# Shaping a minibinder against TsaE

The target is the tRNA threonylcarbamoyladenosine biosynthesis protein TsaE from the Patescibacteria group.

Target sequence: MNKFQSKNERETFACGESFAQKLTGGEVLALVGDLGAGKTKFLQGLAKGLGVKHKVNSPTFNILKTYQAKKDSQIKTFCHIDAYRLSSDKDLIALGVEEYFQDKNTVTAIEWAEKVRGILPKKVIMIEIEYLDKENRIIKIKKVYN

Starting minibinder sequence: MRETMTTTPGRISYSVTGPSDPESREEVARAFRRARRAIRALAFELVAEFPGRIDREILARIEEADGLVRMTVDLDFEPADDQAVRELGARLE

The predicted pose of the binder on its target:
């Protein structure tokens, strides 16, 4: 388990950007954290590190967004799923998102992954972002086997 | 079951709509997944054919109301390229 302390949004972004360099393709990232903890800022950094040119924002009515990634590795696609508004994992199955989990050229990040536990693959990378105080965060990254 | 496609500057939007009962919903989902795969493949091809000219997002959503379900996939270009939008539309016909 890797653990990082972040003092501000810039450091949270940088943590995501640095973590992108450890990815090889096919990873599924499960993001958890309290309100305002910095999940979206981490994902913006991660996306930049994967070579995504578009600004990554949390979906509103869209459940899934995929972006062209440009890294000098196998990673061609960044898939961002936000399960906040979902009633069950059946919606993700209907949209076919499990195909992204099986694709070695895709990195998938799921916000609110606890709402869709039934769809998660055997191996996931858990990214927990916790408030330490007003401005400080702890970012914990660990592999989880289901 | 109804399939529609619309084109605006910088976007191709494809929808499948049908009744929301479980059996009909699964038929809509299967049709949607076929279309999503085709749109993804086309987006990949267009990025490769127009290097540096096409950045894209693919968005998907489910909307349910009045006994109907609609599953939508959008292919957005950023920045917009009118030729790429026309080519995507032609390929989806």
């Amino acid at each position: 388990m890797n653990k990082f302390q972040s003092k501000n949004e810039r450091e949270t972004f940088a943590c995501g950007e640095s973590f992108a360099q450890k990815l090889t393709g096919g990873e599924v990232l499960a993001l958890v954290g309290d309100l305002g903890a910095g999940k979206t800022k981490f994902l913006q950094g991660l996306a930049k590190g994967l070579g995504v040119k578009h600004k990554v924002n949390s979906p509103t009515f869209n459940i899934l967004k995929t972006y062209q990634a440009k890294k000098d590795s196998q990673i061609k696609t960044f898939c961002h799923i936000d399960a906040y508004r979902l009633s069950s994992d059946k919606d993700l199955i209907a949209l076919g998102v499990e195909e992204y989990f099986q694709d070695k050229n895709t990195v998938t990040a799921i916000e609110w992954a606890e709402k869709v536990r039934g769809i998660l693959p055997k191996k996931v990378i858990m990214i927990e972002i916790e408030y330490l105080d007003k401005e400080n965060r702890i970012i914990k990254i660990k592999k989880v086997y289901n | 079951m109804r399939e529609t496609m619309t084109t605006t500057p910088g976007r191709i939007s494809y929808s499948v709509t049908g009744p929301s009962d479980p059996e009909s919903r699964e038929e809509v989902a299967r049709a949607f997944r076929r279309a999503r795969r085709a749109i993804r493949a086309l987006a990949f091809e267009l990025v490769a054919e127009f290097p540096g000219r096409i950045d894209r997002e693919i968005l998907a959503r489910i909307e349910e109301a009045d006994g109907l379900v609609r599953m939508t996939v959008d292919l957005d270009f950023e920045p917009a390229d009118d030729q790429a939008v026309r080519e995507l539309g032609a390929r989806l016909e």

All structures and binding effects here are computational predictions, not experimental measurements.

## Helix 1 and the middle of strand 3

In the binder's helix 1, Arg33 lies against the target's Ala94, Leu95 and Gly96 and hydrogen-bonds to the Ala94 backbone, so what does R33M do? Predicted affinity is lower, and the starting design remains the reference, the best design so far. Met33 keeps only the packing on Ala94. Its side chain cannot donate a hydrogen bond, which probably contributes to the loss.

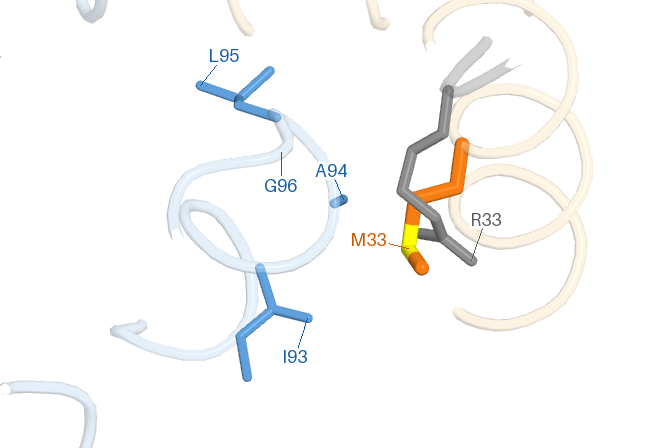
R33M beside target residues Ile93 to Gly96, with the old side chain gray, the new one orange and the target's residues blue. The close-ups each come from a single predicted structure, whose polar contacts are dashed; only those that persist from model to model count as bonds in the text.

What about L59S, where the binder's strand 3 rests on the target's Asn62 and Lys65? This is a predicted gain, and the mutant becomes the reference. Ser59 keeps both contacts, while the binder's Glu57 gains a salt bridge to Lys65, and its Arg36 and Arg56 gain hydrogen bonds. The smaller side chain may leave room for the charges to pair.

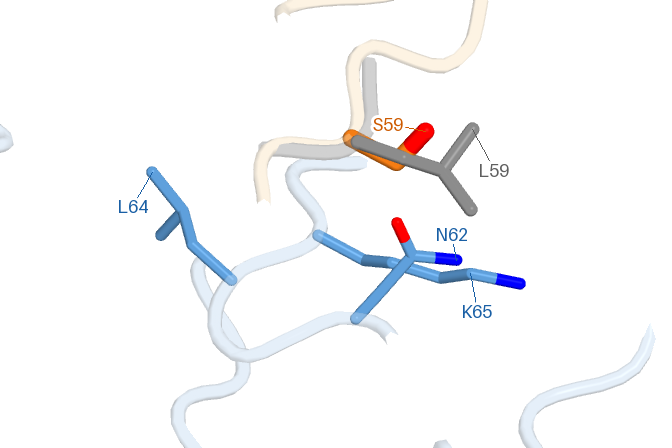
L59S with the target's Asn62, Leu64 and Lys65.

The binder's Ala29 sits against the target's Ala94; how does lengthening it with A29M fare? The mutant underperforms in silico and is set aside. Met29 still touches Ala94, but the binder's Arg33, a helical turn away, loses its hydrogen bond and part of its packing. The added bulk may displace this neighbor.

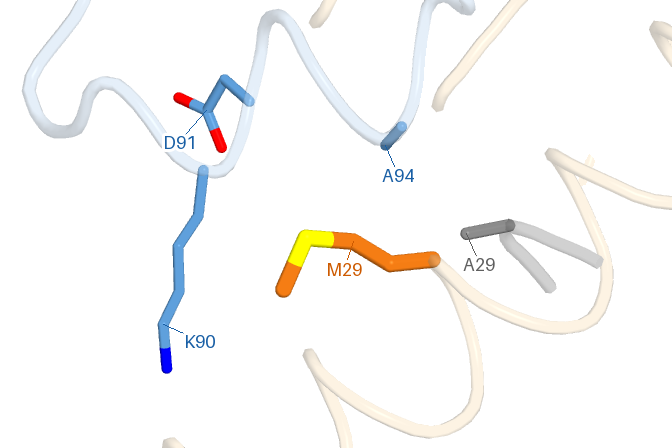
A29M with the target's Lys90, Asp91 and Ala94.

Does I58L matter, when the binder's Ile58 meets the target's Thr66 through a hydrogen bond between backbones? It is expected to enhance affinity and is carried forward. Leu58 keeps that bond, and the binder's Arg56 trades its bond to Thr66 for bonds to the target backbone at Gln68 and Lys76. Moving the side chain's branch point may let the strands pair further along.

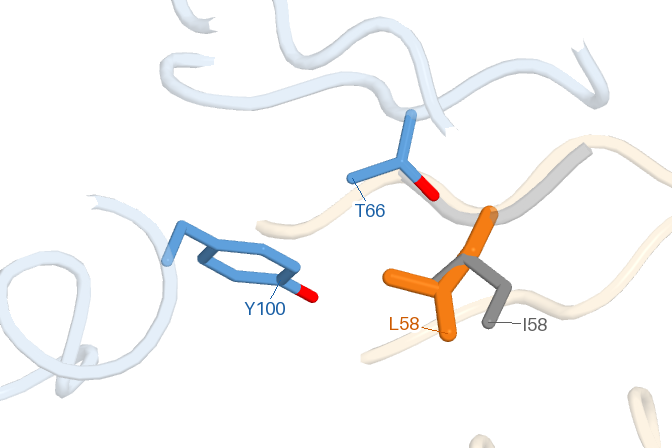
I58L with the target's Thr66 and Tyr100.

## Arg33 and the near end of strand 3

With R33K, can another positive residue take over the binder arginine's hold on target residues Ala94 to Gly96? The result is a predicted loss, so the reference stands. Lys33 only grazes the target's Ile93 and Ala94, without the hydrogen bond. Charge alone seems insufficient; arginine's reach and flat guanidinium group probably matter.

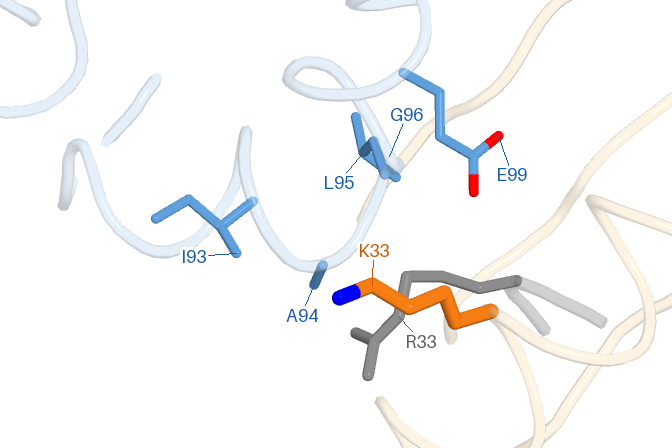
R33K with target residues Ile93 to Gly96 and Glu99.

And if R33Y offers that same target patch a ring with a hydroxyl group? Predicted affinity is far lower, and Arg33 stays. Tyr33 touches Gly96 and hydrogen-bonds to the target's Glu99, but both it and the binder's Ala29 are out of contact with Ala94. The rigid ring may disturb how the helix sits.

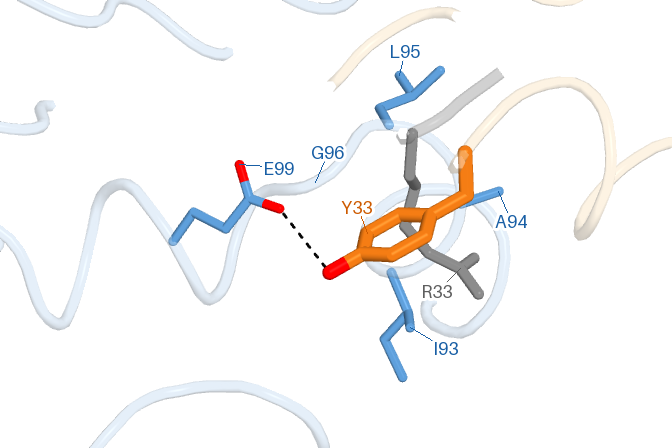
R33Y with target residues Ile93 to Gly96 and Glu99.

The binder's Arg56 lies on the target's Gln68, pairs with its backbone and bonds to the Lys76 backbone, so what follows from R56W? Predicted affinity is about the same, and the reference is kept. Trp56 retains the pairing and spreads over the target's Thr66, Tyr67, Gln68 and Thr77. The wider packing may just offset the lost bond to Lys76.

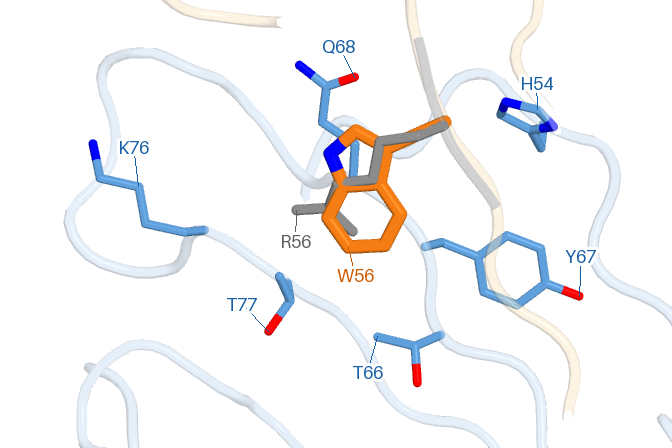
R56W with the target's Thr66, Tyr67, Gln68, Lys76 and Thr77.

Since the binder's Arg33 covers the target's nonpolar Ala94 and Leu95, what happens with the hydrophobic R33L? A large predicted loss rules this mutant out. Leu33 makes only glancing contact with the target's Ile93, Ala94 and Gly96. It is probably too short and branched to lie as arginine does, and it cannot replace the hydrogen bond.

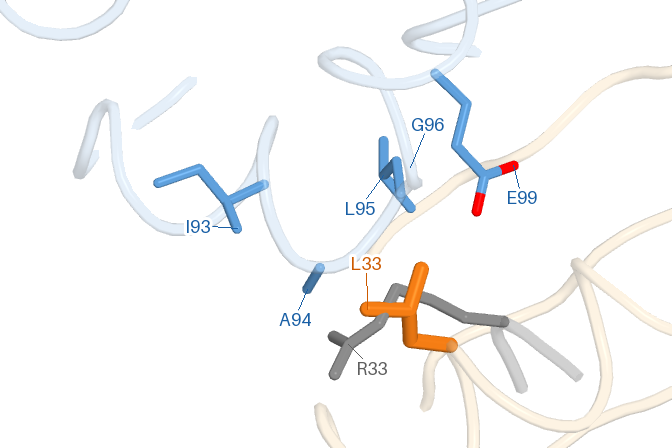
R33L with target residues Ile93 to Gly96 and Glu99.

What does E57W do where the binder's Glu57 touches the target's Tyr67 and forms a salt bridge with Lys65? It is expected to reduce affinity and is dropped. Trp57 rests on the target's His54 and Tyr67, but the salt bridge is gone, as is the neighboring backbone pairing with Gln68. Aromatic packing apparently does not repay those losses.

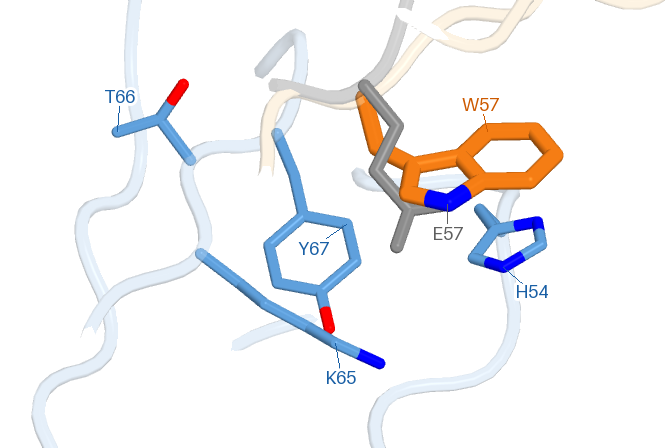
E57W with the target's His54, Lys65 and Tyr67.

## Along strand 3 and across helix 1

The binder's Asp55 touches the target's Gln68, and its Ile62 touches the target's Ile63, Asp91 and Leu95; what do D55E and I62V do together? Predicted affinity hardly moves, and neither is retained. Glu55 forms salt bridges with the target's Lys53 and Lys70, while Val62 no longer reaches Ile63. The effects might cancel, or both might be small.

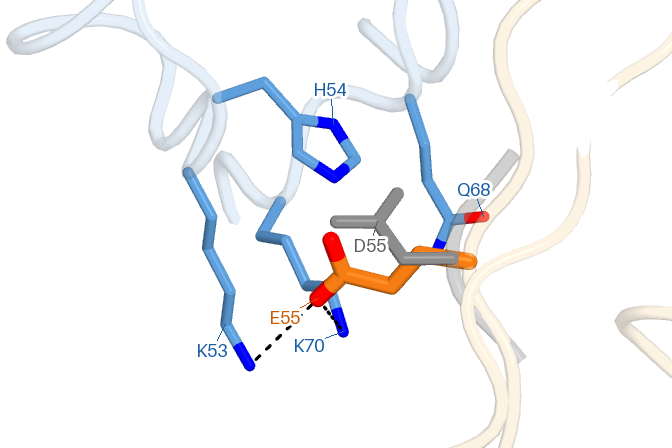
D55E with the target's Lys53, Gln68 and Lys70.

What if R33G removes the binder side chain that spans the target's Ala94 to Gly96? The mutant underperforms in silico, leaving the reference in place. Gly33 has no lasting contact with the target, and the binder's Arg37 loses its salt bridge to the target's Glu99. The penalty is smaller than with leucine or tyrosine, suggesting that ill-fitting bulk costs more than a gap.

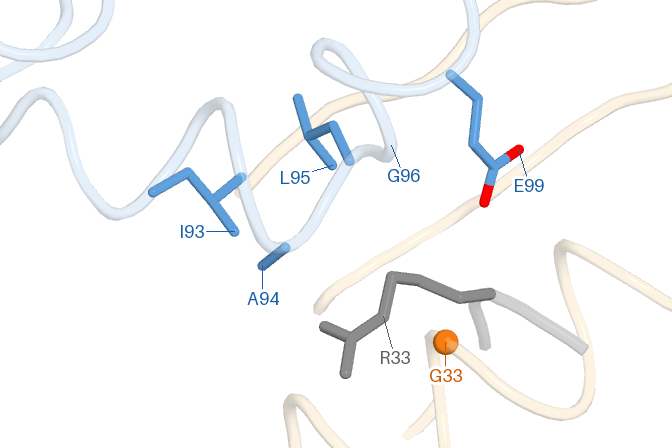
R33G with target residues Ile93 to Gly96 and Glu99.

How does the flat ring of R33F compare with arginine on that Ala94 to Gly96 stretch? Predicted affinity is much lower, so the binder keeps Arg33. Phe33 touches Ala94 and Gly96 but misses Leu95 and the hydrogen bond, and the binder's Ala60 loses its packing on the target's Leu64. As with tyrosine, the ring may unsettle the wider interface.

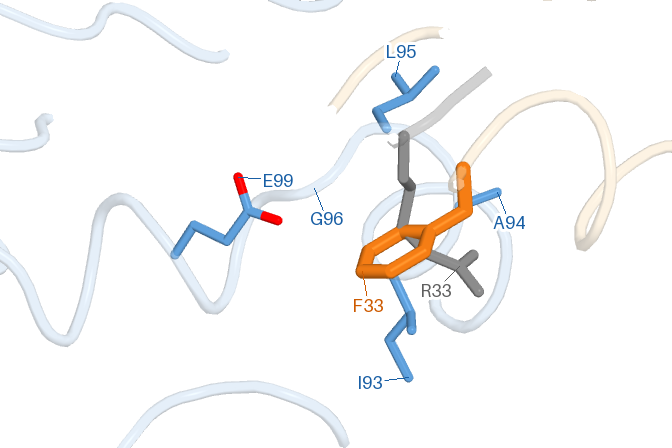
R33F with target residues Ile93 to Gly96 and Glu99.

The binder's Leu58 pairs its backbone with the target's Thr66, so what comes of trimming it with L58A? The two designs perform about equally in silico, and Leu58 remains. Ala58 makes the same bond. This suggests that the earlier predicted gain owed more to removing isoleucine than to any packing by leucine.

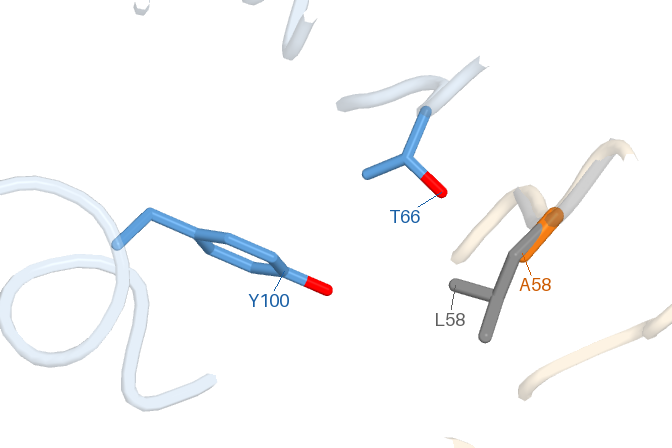
L58A with the target's Thr66 and Tyr100.

What of F44H with E57L, given that the binder's Phe44 brushes the target's Lys76 and Thr77, and its Glu57 engages Lys65 and Tyr67? The pair is a predicted loss and is discarded. His44 finds no stable partner on the target; Leu57 keeps the packing but cannot form the salt bridge. Together with E57W, this points toward the charge, though the two mutations' effects cannot be separated.

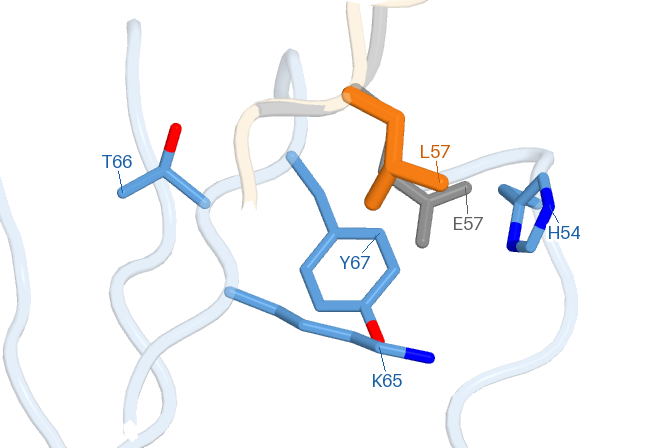
E57L with the target's His54, Lys65 and Tyr67.

## Opposite the target's Gln68 and Leu64

The binder's Ile54 just skims the target's Gln68, while its Arg56 bonds to the Gln68 and Lys76 backbones; how do I54L and R56Y fare together? This mutant outperforms the reference in silico and replaces it. Tyr56 lies on Gln68 without arginine's bonds, while the binder's Leu54 backbone and Asp55 both hydrogen-bond to Gln68. A better fit around that glutamine is plausible, but neither mutation can be credited alone.

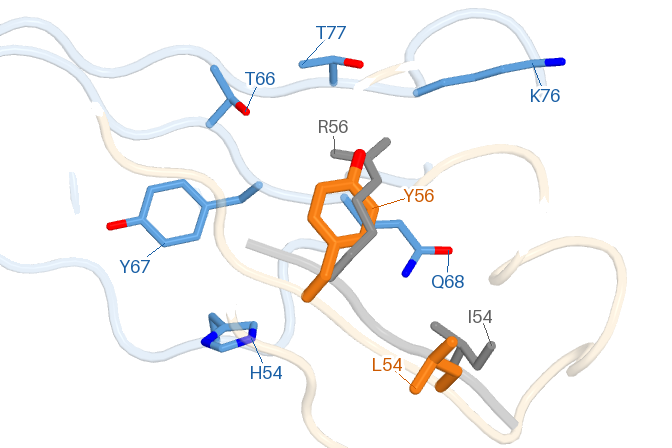
I54L and R56Y with the target's Tyr67, Gln68, Lys76 and Thr77.

What results from A60F with M71L, where the binder's Ala60 pairs with the target's Ile63 and Leu64 backbones and its Met71, on strand 4, covers Ala94 and Leu95? The pair is expected to reduce affinity sharply and is not adopted. Phe60 keeps its backbone bonds and adds contact with Leu95, while Leu71 scarcely reaches Ala94 or Leu95. Crowding or lost methionine packing could be responsible; the contacts do not settle which.

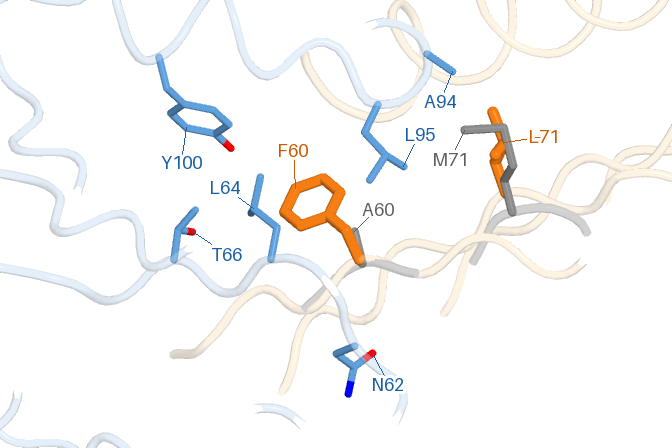
A60F and M71L with the target's Leu64, Ala94 and Leu95.

## The whole interface

The best design carries I54L, R56Y, I58L and L59S. Its predicted affinity is far higher than the starting design's, and its interface is modelled with confidence.

Final minibinder sequence: MRETMTTTPGRISYSVTGPSDPESREEVARAFRRARRAIRALAFELVAEFPGRLDYELSARIEEADGLVRMTVDLDFEPADDQAVRELGARLE

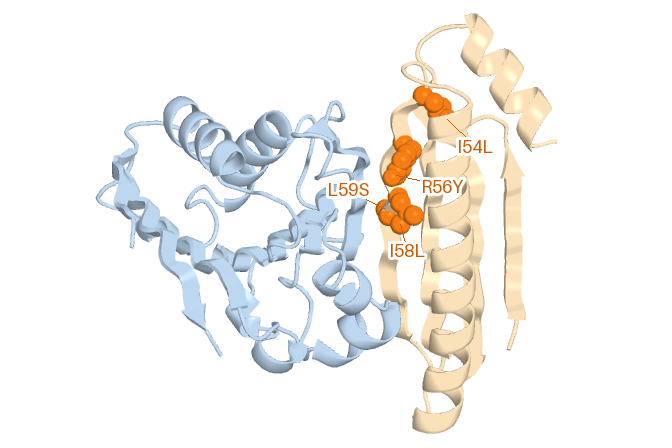
The final complex, with the target pale blue, the binder pale orange and the side chains that differ from the start as orange spheres.

What, then, does TsaE want from a binder? On helix 1, the predictions favor arginine at position 33, bonded to the target's Ala94 backbone and lying across Leu95 and Gly96. Every replacement tried lowers predicted affinity, with leucine and the aromatic rings costing most. Nearby, position 29 does better with a small alanine than with methionine. The binder's Arg25, Arg36, Arg37 and Arg40 meet the target's acidic Asp91, Glu99 and Asp103, though no mutant tests them.

On strand 3, the predictions favor backbone pairing from binder positions 58 and 60 to the target's Thr66, Ile63 and Leu64. They prefer leucine or alanine to isoleucine at 58, serine to leucine at 59, and a glutamate at 57 facing the target's Lys65. Leu54 and Tyr56 are favored as a pair beside the target's Gln68. They disfavor the mutants that trade the charge at 57 for a hydrophobic side chain, and strongly disfavor combining a bulky Phe60 with Leu71.